Interviewer: The starting design is a nanobody against anaerobic nitrite reductase HBI, from flowering plants.

Target: MALTEKQEALLKQSWEVLKQNIPAHSLRLFALIIEAAPESKYVFSFLKDSNEIPENNPKLKAHAAVIFKTICESATELRQKGHAVWDNNTLKRLGSIHLKNKITDPHFEVMKGALLGTIKEAIKENWSDEMGQAWTEAYNQLVATIKAEMKE

Starting design: QVQLQESGGGLVQTGGSLRLSCKASGRTSSIRNTAWSRQAPGKQREFVASIWLRDGSTYYSGSVKGRFTVSRDNAKETVYLQMNDLKPEDSAVYYCAAVVRRRTPSETTTRIYWGRGTQVTVSS

How does it sit?

Designer: Its CDR3 loop pairs backbone to backbone with target Asn51, Ile53 and Glu55. CDR1 and CDR2 meet the helix carrying target Glu35 and Ala36, while the framework lies against target Pro38 and Glu39. Numbering is sequential along each chain, not an antibody scheme. All structures and binding effects here are computed predictions, not measurements.

Interviewer: Describe how the N33D/S50D variant binds compared with the start.

Designer: Binder Asn33 and Ser50 hydrogen-bond to the backbone of target Glu35 and Ala36, respectively. The variant is predicted to bind far more weakly. It has no reliable placement, possibly because both new carboxylates face an already acidic patch. The starting design stays.

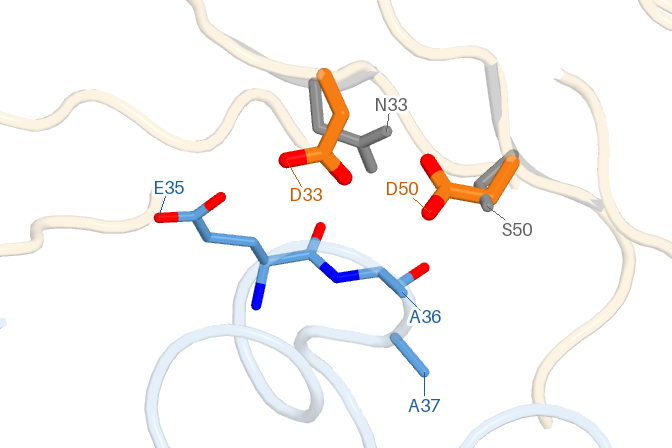
N33D/S50D is overlaid on the earlier pose, with old side chains gray, new ones orange, and target Glu35, Ala36 and Ala37 blue. The close-ups each come from a single predicted structure, whose polar contacts are dashed; the text goes by what most predictions agree on, which may be fewer bonds.

Interviewer: Tell me if N33S/E107Q compromises binding.

Designer: Binder Asn33 holds target Glu35's backbone, while binder Glu107 touches target Pro54 and hydrogen-bonds to Asn56. The swaps strengthen predicted binding, making this the best design so far. Both hydrogen bonds survive, and Gln107 now rests against target Asn56. Serine may fit more easily, or shedding negative charge may help.

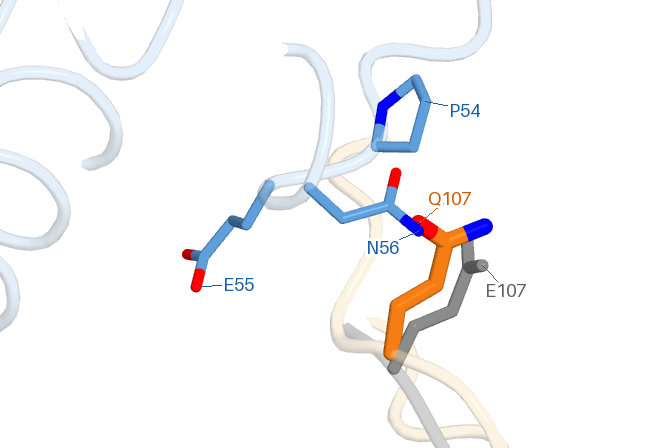
E107Q is shown beside target Pro54, Glu55 and Asn56.

Interviewer: Is W52F/S106D a stronger or weaker binder than that?

Designer: Binder Trp52 touches target Leu32 and hydrogen-bonds to Glu35; binder Ser106 has no lasting contact. Stronger, by prediction, so both swaps carry forward. Phe52 nestles against target Leu32, Glu35 and Ala36, while Asp106 stays unengaged. The smaller ring may suit this helix better, though its effect isn't isolated.

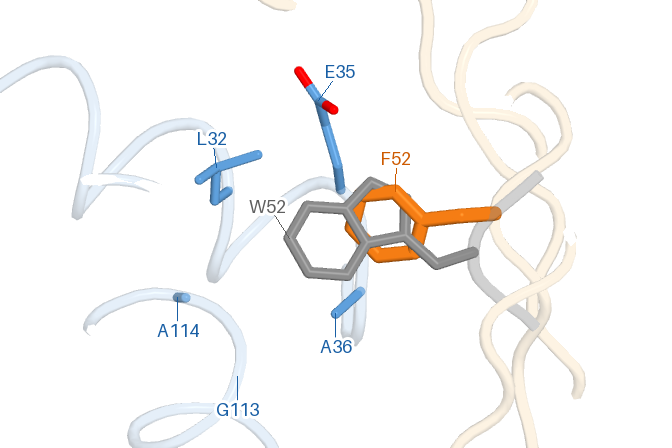
W52F is shown with target Leu32, Glu35 and Ala36.

Interviewer: Suppose someone swaps in S33V/R111Y. Is that an upgrade?

Designer: Binder Ser33 hydrogen-bonds to target Glu35's backbone, and binder Arg111 lies against target Asn51 and Glu52. It's a predicted downgrade, so neither stays. Val33 still touches Glu35 but has no hydroxyl to bond with, and Tyr111 touches only Glu52. Losing the hydrogen bond, or the positive charge near that glutamate, could explain it.

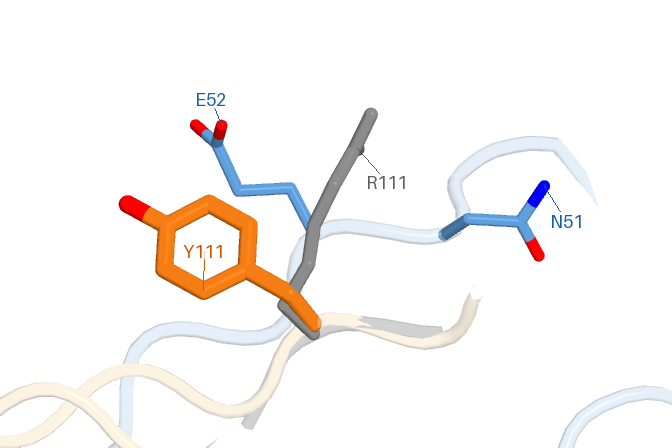
R111Y appears beside target Asn51 and Glu52.

Interviewer: Give a verdict on S33N/V99D/T108K: tighter, looser or the same?

Designer: Binder Ser33 bonds to target Glu35, binder Val99 covers target Glu35 and Pro38, and binder Thr108 pairs backbones with target Glu55. Far looser in the prediction, and discarded. No dependable pose emerges. Asp99 is my main suspect, since burying a carboxylate beside a glutamate is usually costly, but the other swaps may contribute.

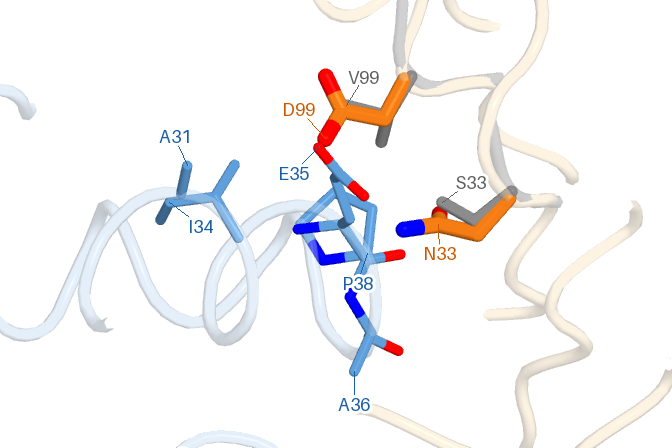
V99D and S33N are overlaid on the earlier pose near target Ile34, Glu35 and Pro38.

Interviewer: Would S57I/T109I make the binder better?

Designer: Binder Ser57 has no regular partner, and binder Thr109 lies along target Glu52, Ile53 and Pro54. Probably not; predicted binding looks unchanged, and neither is kept. Ile57 finds no partner either, while Ile109 retains Glu52 and Pro54. Binder Gln107 gains hydrogen bonds to the target backbone without evident benefit.

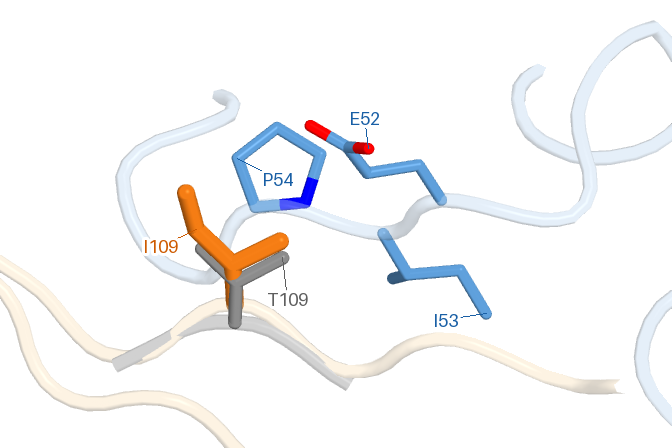
T109I is shown along target Glu52, Ile53 and Pro54.

Interviewer: Describe how R102I/I112R binds compared with the best design so far.

Designer: Binder Arg102 forms a salt bridge with target Glu52. Binder Ile112 sits among target Ile34, Pro38 and Lys41 and pairs backbones with Asn51. Modelled binding is far weaker, so the swaps are dropped. The pose becomes uncertain. Isoleucine cannot keep the bridge, and Arg112 probably forces charge into a largely nonpolar niche beside a lysine.

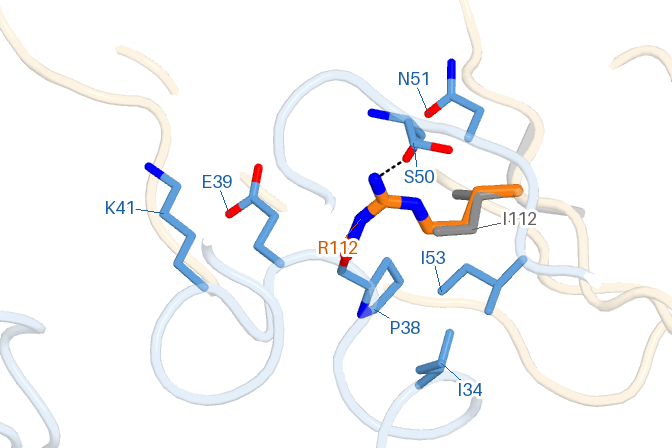
I112R appears among target Ile34, Pro38, Lys41 and Asn51.

Interviewer: Tell me if F52R/R111N compromises binding.

Designer: Binder Phe52 covers target Leu32, Glu35 and Ala36; binder Arg111 meets target Asn51 and Glu52. No, predicted binding is about intact, though neither swap is adopted. Arg52 gives up the ring's packing and approaches the like-charged target Arg28, while Asn111 only grazes its neighbours. The contacts don't explain this tolerance.

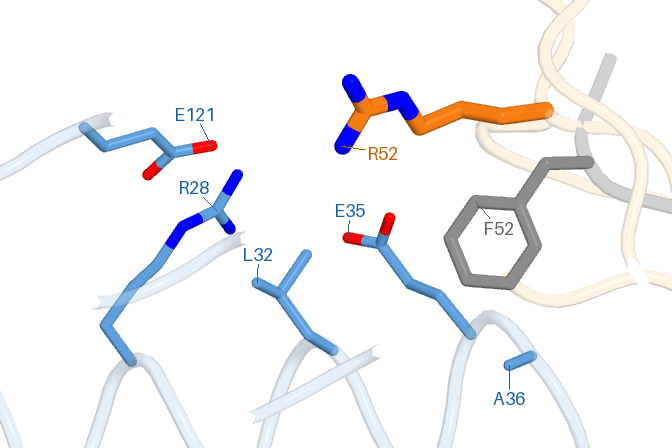
F52R is shown with target Arg28, Leu32, Glu35 and Glu121.

Interviewer: Is S33V/S50E/A97V stronger or weaker than the best design so far?

Designer: Binder Ser33 and Ser50 bond to the target helix's backbone, and binder Ala97 touches target Pro38. Much weaker, as computed, and set aside without a trustworthy pose. Valine cannot keep Ser33's bond, glutamate may be too long and acidic for position 50, and Val97 could add crowding.

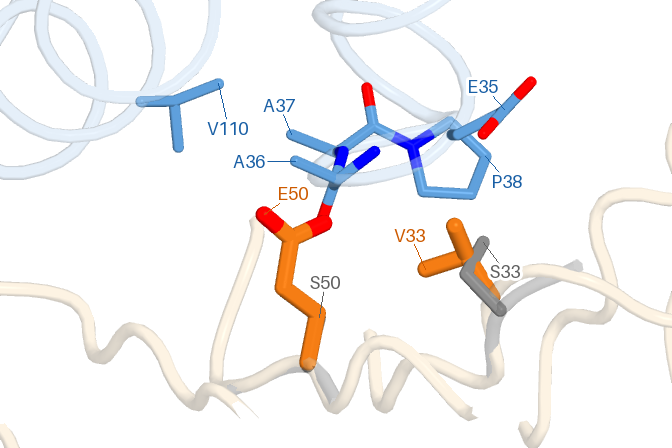
S50E and S33V are overlaid on the earlier pose near target Glu35, Ala36 and Pro38.

Interviewer: Suppose someone swaps in S33T/V100S/Q107E. An upgrade?

Designer: Binder Ser33 and Gln107 hydrogen-bond to target Glu35 and Asn56, respectively; binder Val100 has no consistent contact. More of a wash in predicted binding, so nothing carries forward. Thr33 and Glu107 preserve those bonds, and Ser100 stays unengaged. Threonine resembles valine with a hydroxyl, suggesting that this group matters at position 33.

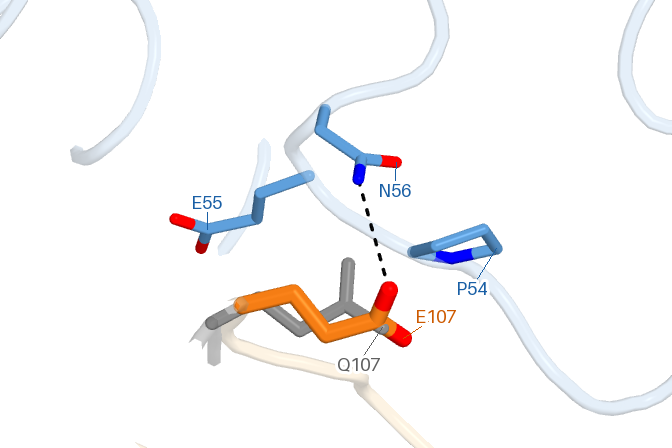
Q107E appears beside target Pro54, Glu55 and Asn56.

Interviewer: Your verdict on R32Y/R101K: tighter, looser or the same?

Designer: Binder Arg32 and Arg101 form salt bridges with target Glu35 and Glu55, respectively, both near target Arg28. Expected binding is about the same, so the arginines stay. Tyr32 loses steady contact, but Lys101 takes over the bridge to Glu35, which may compensate.

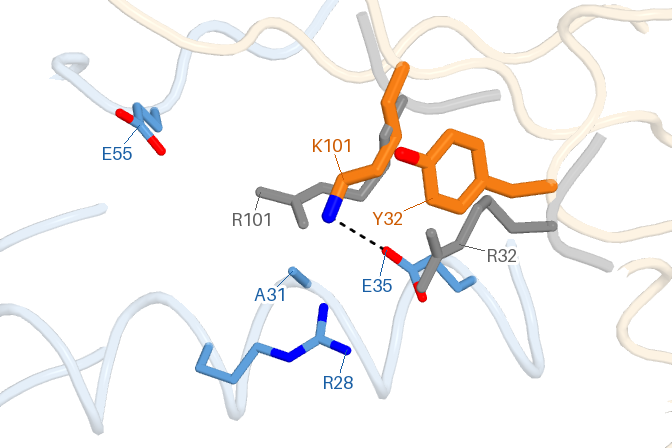
R101K and R32Y are shown with target Arg28, Glu35 and Glu55.

Interviewer: Would F52W/R111N make the binder better?

Designer: Binder Phe52 rests on target Leu32, Glu35 and Ala36, and binder Arg111 on target Asn51 and Glu52. Probably not; predicted binding looks worse, and neither is kept. Trp52 misses Ala36, and Asn111 hardly reaches the target. Since R111N is tolerated alongside Arg52, tryptophan is the likely problem, perhaps through its rigid bulk.

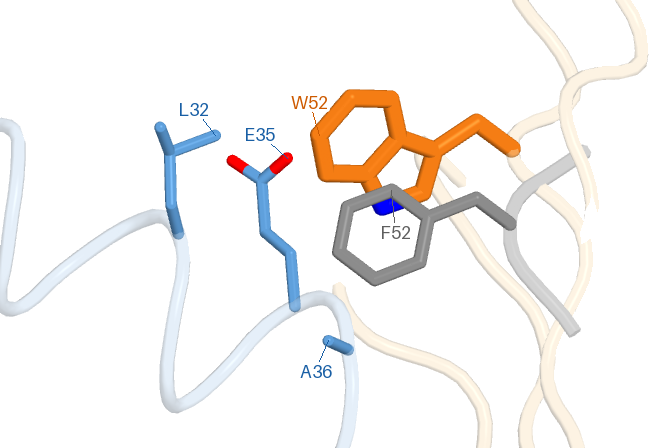
F52W appears against target Leu32, Glu35 and Ala36.

Interviewer: Describe how R32G/S50R/R54K compares with the best design so far.

Designer: Binder Arg32 bridges to target Glu35, binder Ser50 bonds to target Ala36's backbone, and binder Arg54 sits near target Arg28. The variant is predicted to bind far more weakly and is dropped. It finds no convincing placement. Arginine may be too large at position 50, although glycine also removes a salt bridge.

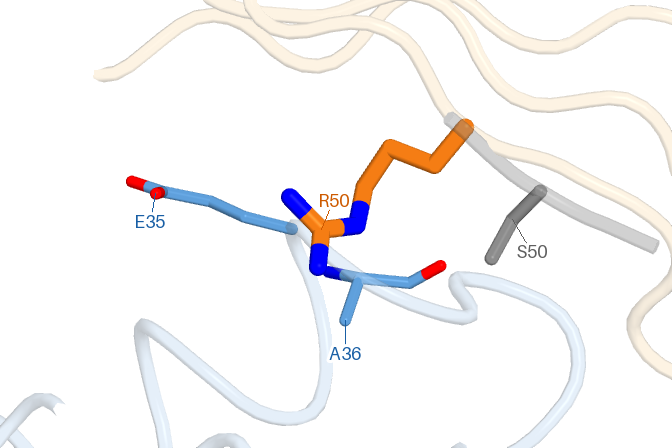
S50R is shown beside target Glu35 and Ala36.

Interviewer: Tell me if L53K/V100S/T110R compromises binding.

Designer: Binder Leu53 and Val100 lack stable contacts, and binder Thr110 only pairs backbones with target Ile53. Predicted binding strengthens, and all three carry forward. Arg110 keeps that pairing, touches target Ala31 and forms salt bridges with Glu35 and Glu55, despite nearby target Arg28. Binder Arg32 and Arg101 lose their bridges to those glutamates. Lys53 and Ser100 remain unengaged, so Arg110 is the likeliest contributor, though it isn't tested alone.

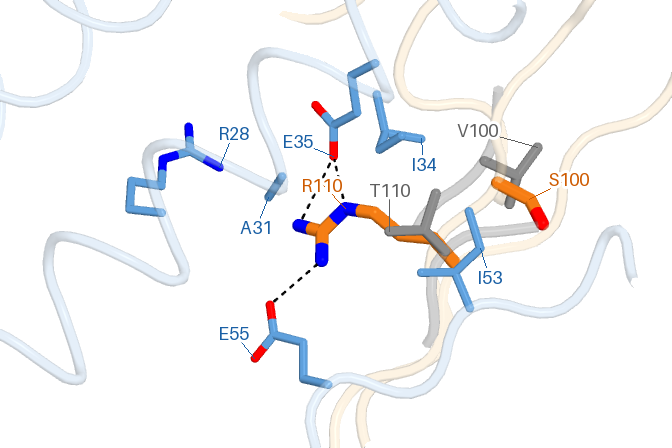
T110R and V100S are shown with target Arg28, Ala31, Glu35, Ile53 and Glu55.

Interviewer: Is R32Y/T109Q stronger or weaker than that design?

Designer: Binder Arg32 now just leans on target Glu35, and binder Thr109 on target Pro54. Weaker, by prediction, so neither stays. Both replacements keep those contacts, but binder Thr108 loses its packing and backbone bond with target Glu55. Gln109 may disturb the neighbouring strand pairing, though Tyr32 cannot be excluded.

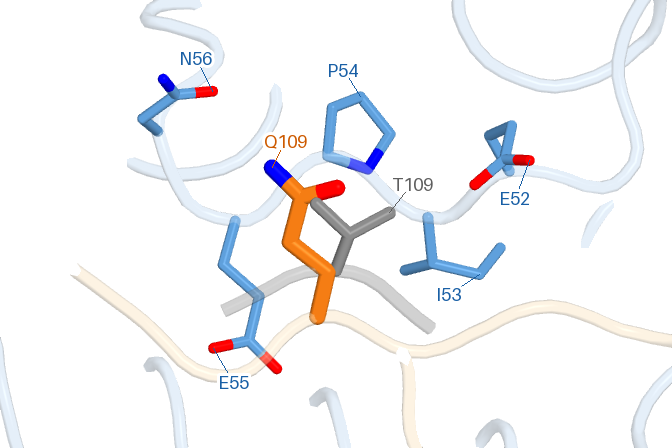
T109Q appears along target Glu52 through Asn56.

Interviewer: Which design is best overall?

Designer: The one carrying N33S/W52F/L53K/V100S/S106D/E107Q/T110R. It is predicted to bind far better than the start, with a confidently modelled interface.

Final design: QVQLQESGGGLVQTGGSLRLSCKASGRTSSIRSTAWSRQAPGKQREFVASIFKRDGSTYYSGSVKGRFTVSRDNAKETVYLQMNDLKPEDSAVYYCAAVSRRRTPDQTTRRIYWGRGTQVTVSS

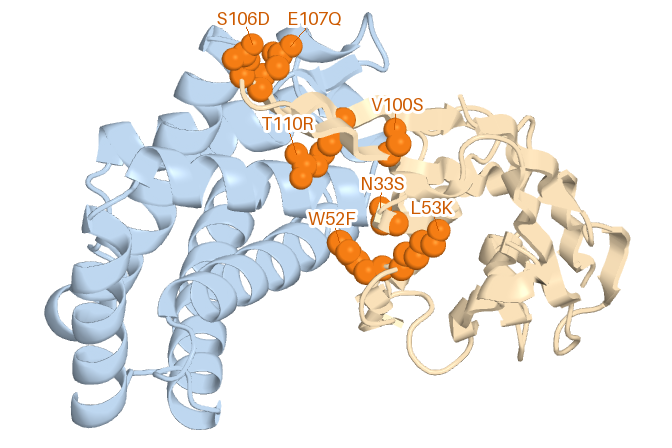
The whole final complex shows the target pale blue, the binder pale orange, and side chains differing from the start as orange spheres.

Interviewer: What does this target want from a binder?

Designer: The predictions favor small hydroxyl side chains against the backbone of target Glu35 and Ala36: serine or threonine at binder position 33, and serine at 50. At binder position 52, they prefer phenylalanine to tryptophan, with arginine tolerated. Binder Phe47, Ala97, Val99, Ile112 and Trp114 provide a nonpolar surface around target Pro38.

They also favor keeping the backbones of binder positions 108, 110 and 112 paired with the target, with a long, positive side chain at 110 reaching target Glu35 and Glu55.

They argue against charged or large residues at binder position 50, charge at 99 or 112, and valine at 33. Because the swaps come in groups, each of these preferences remains an inference.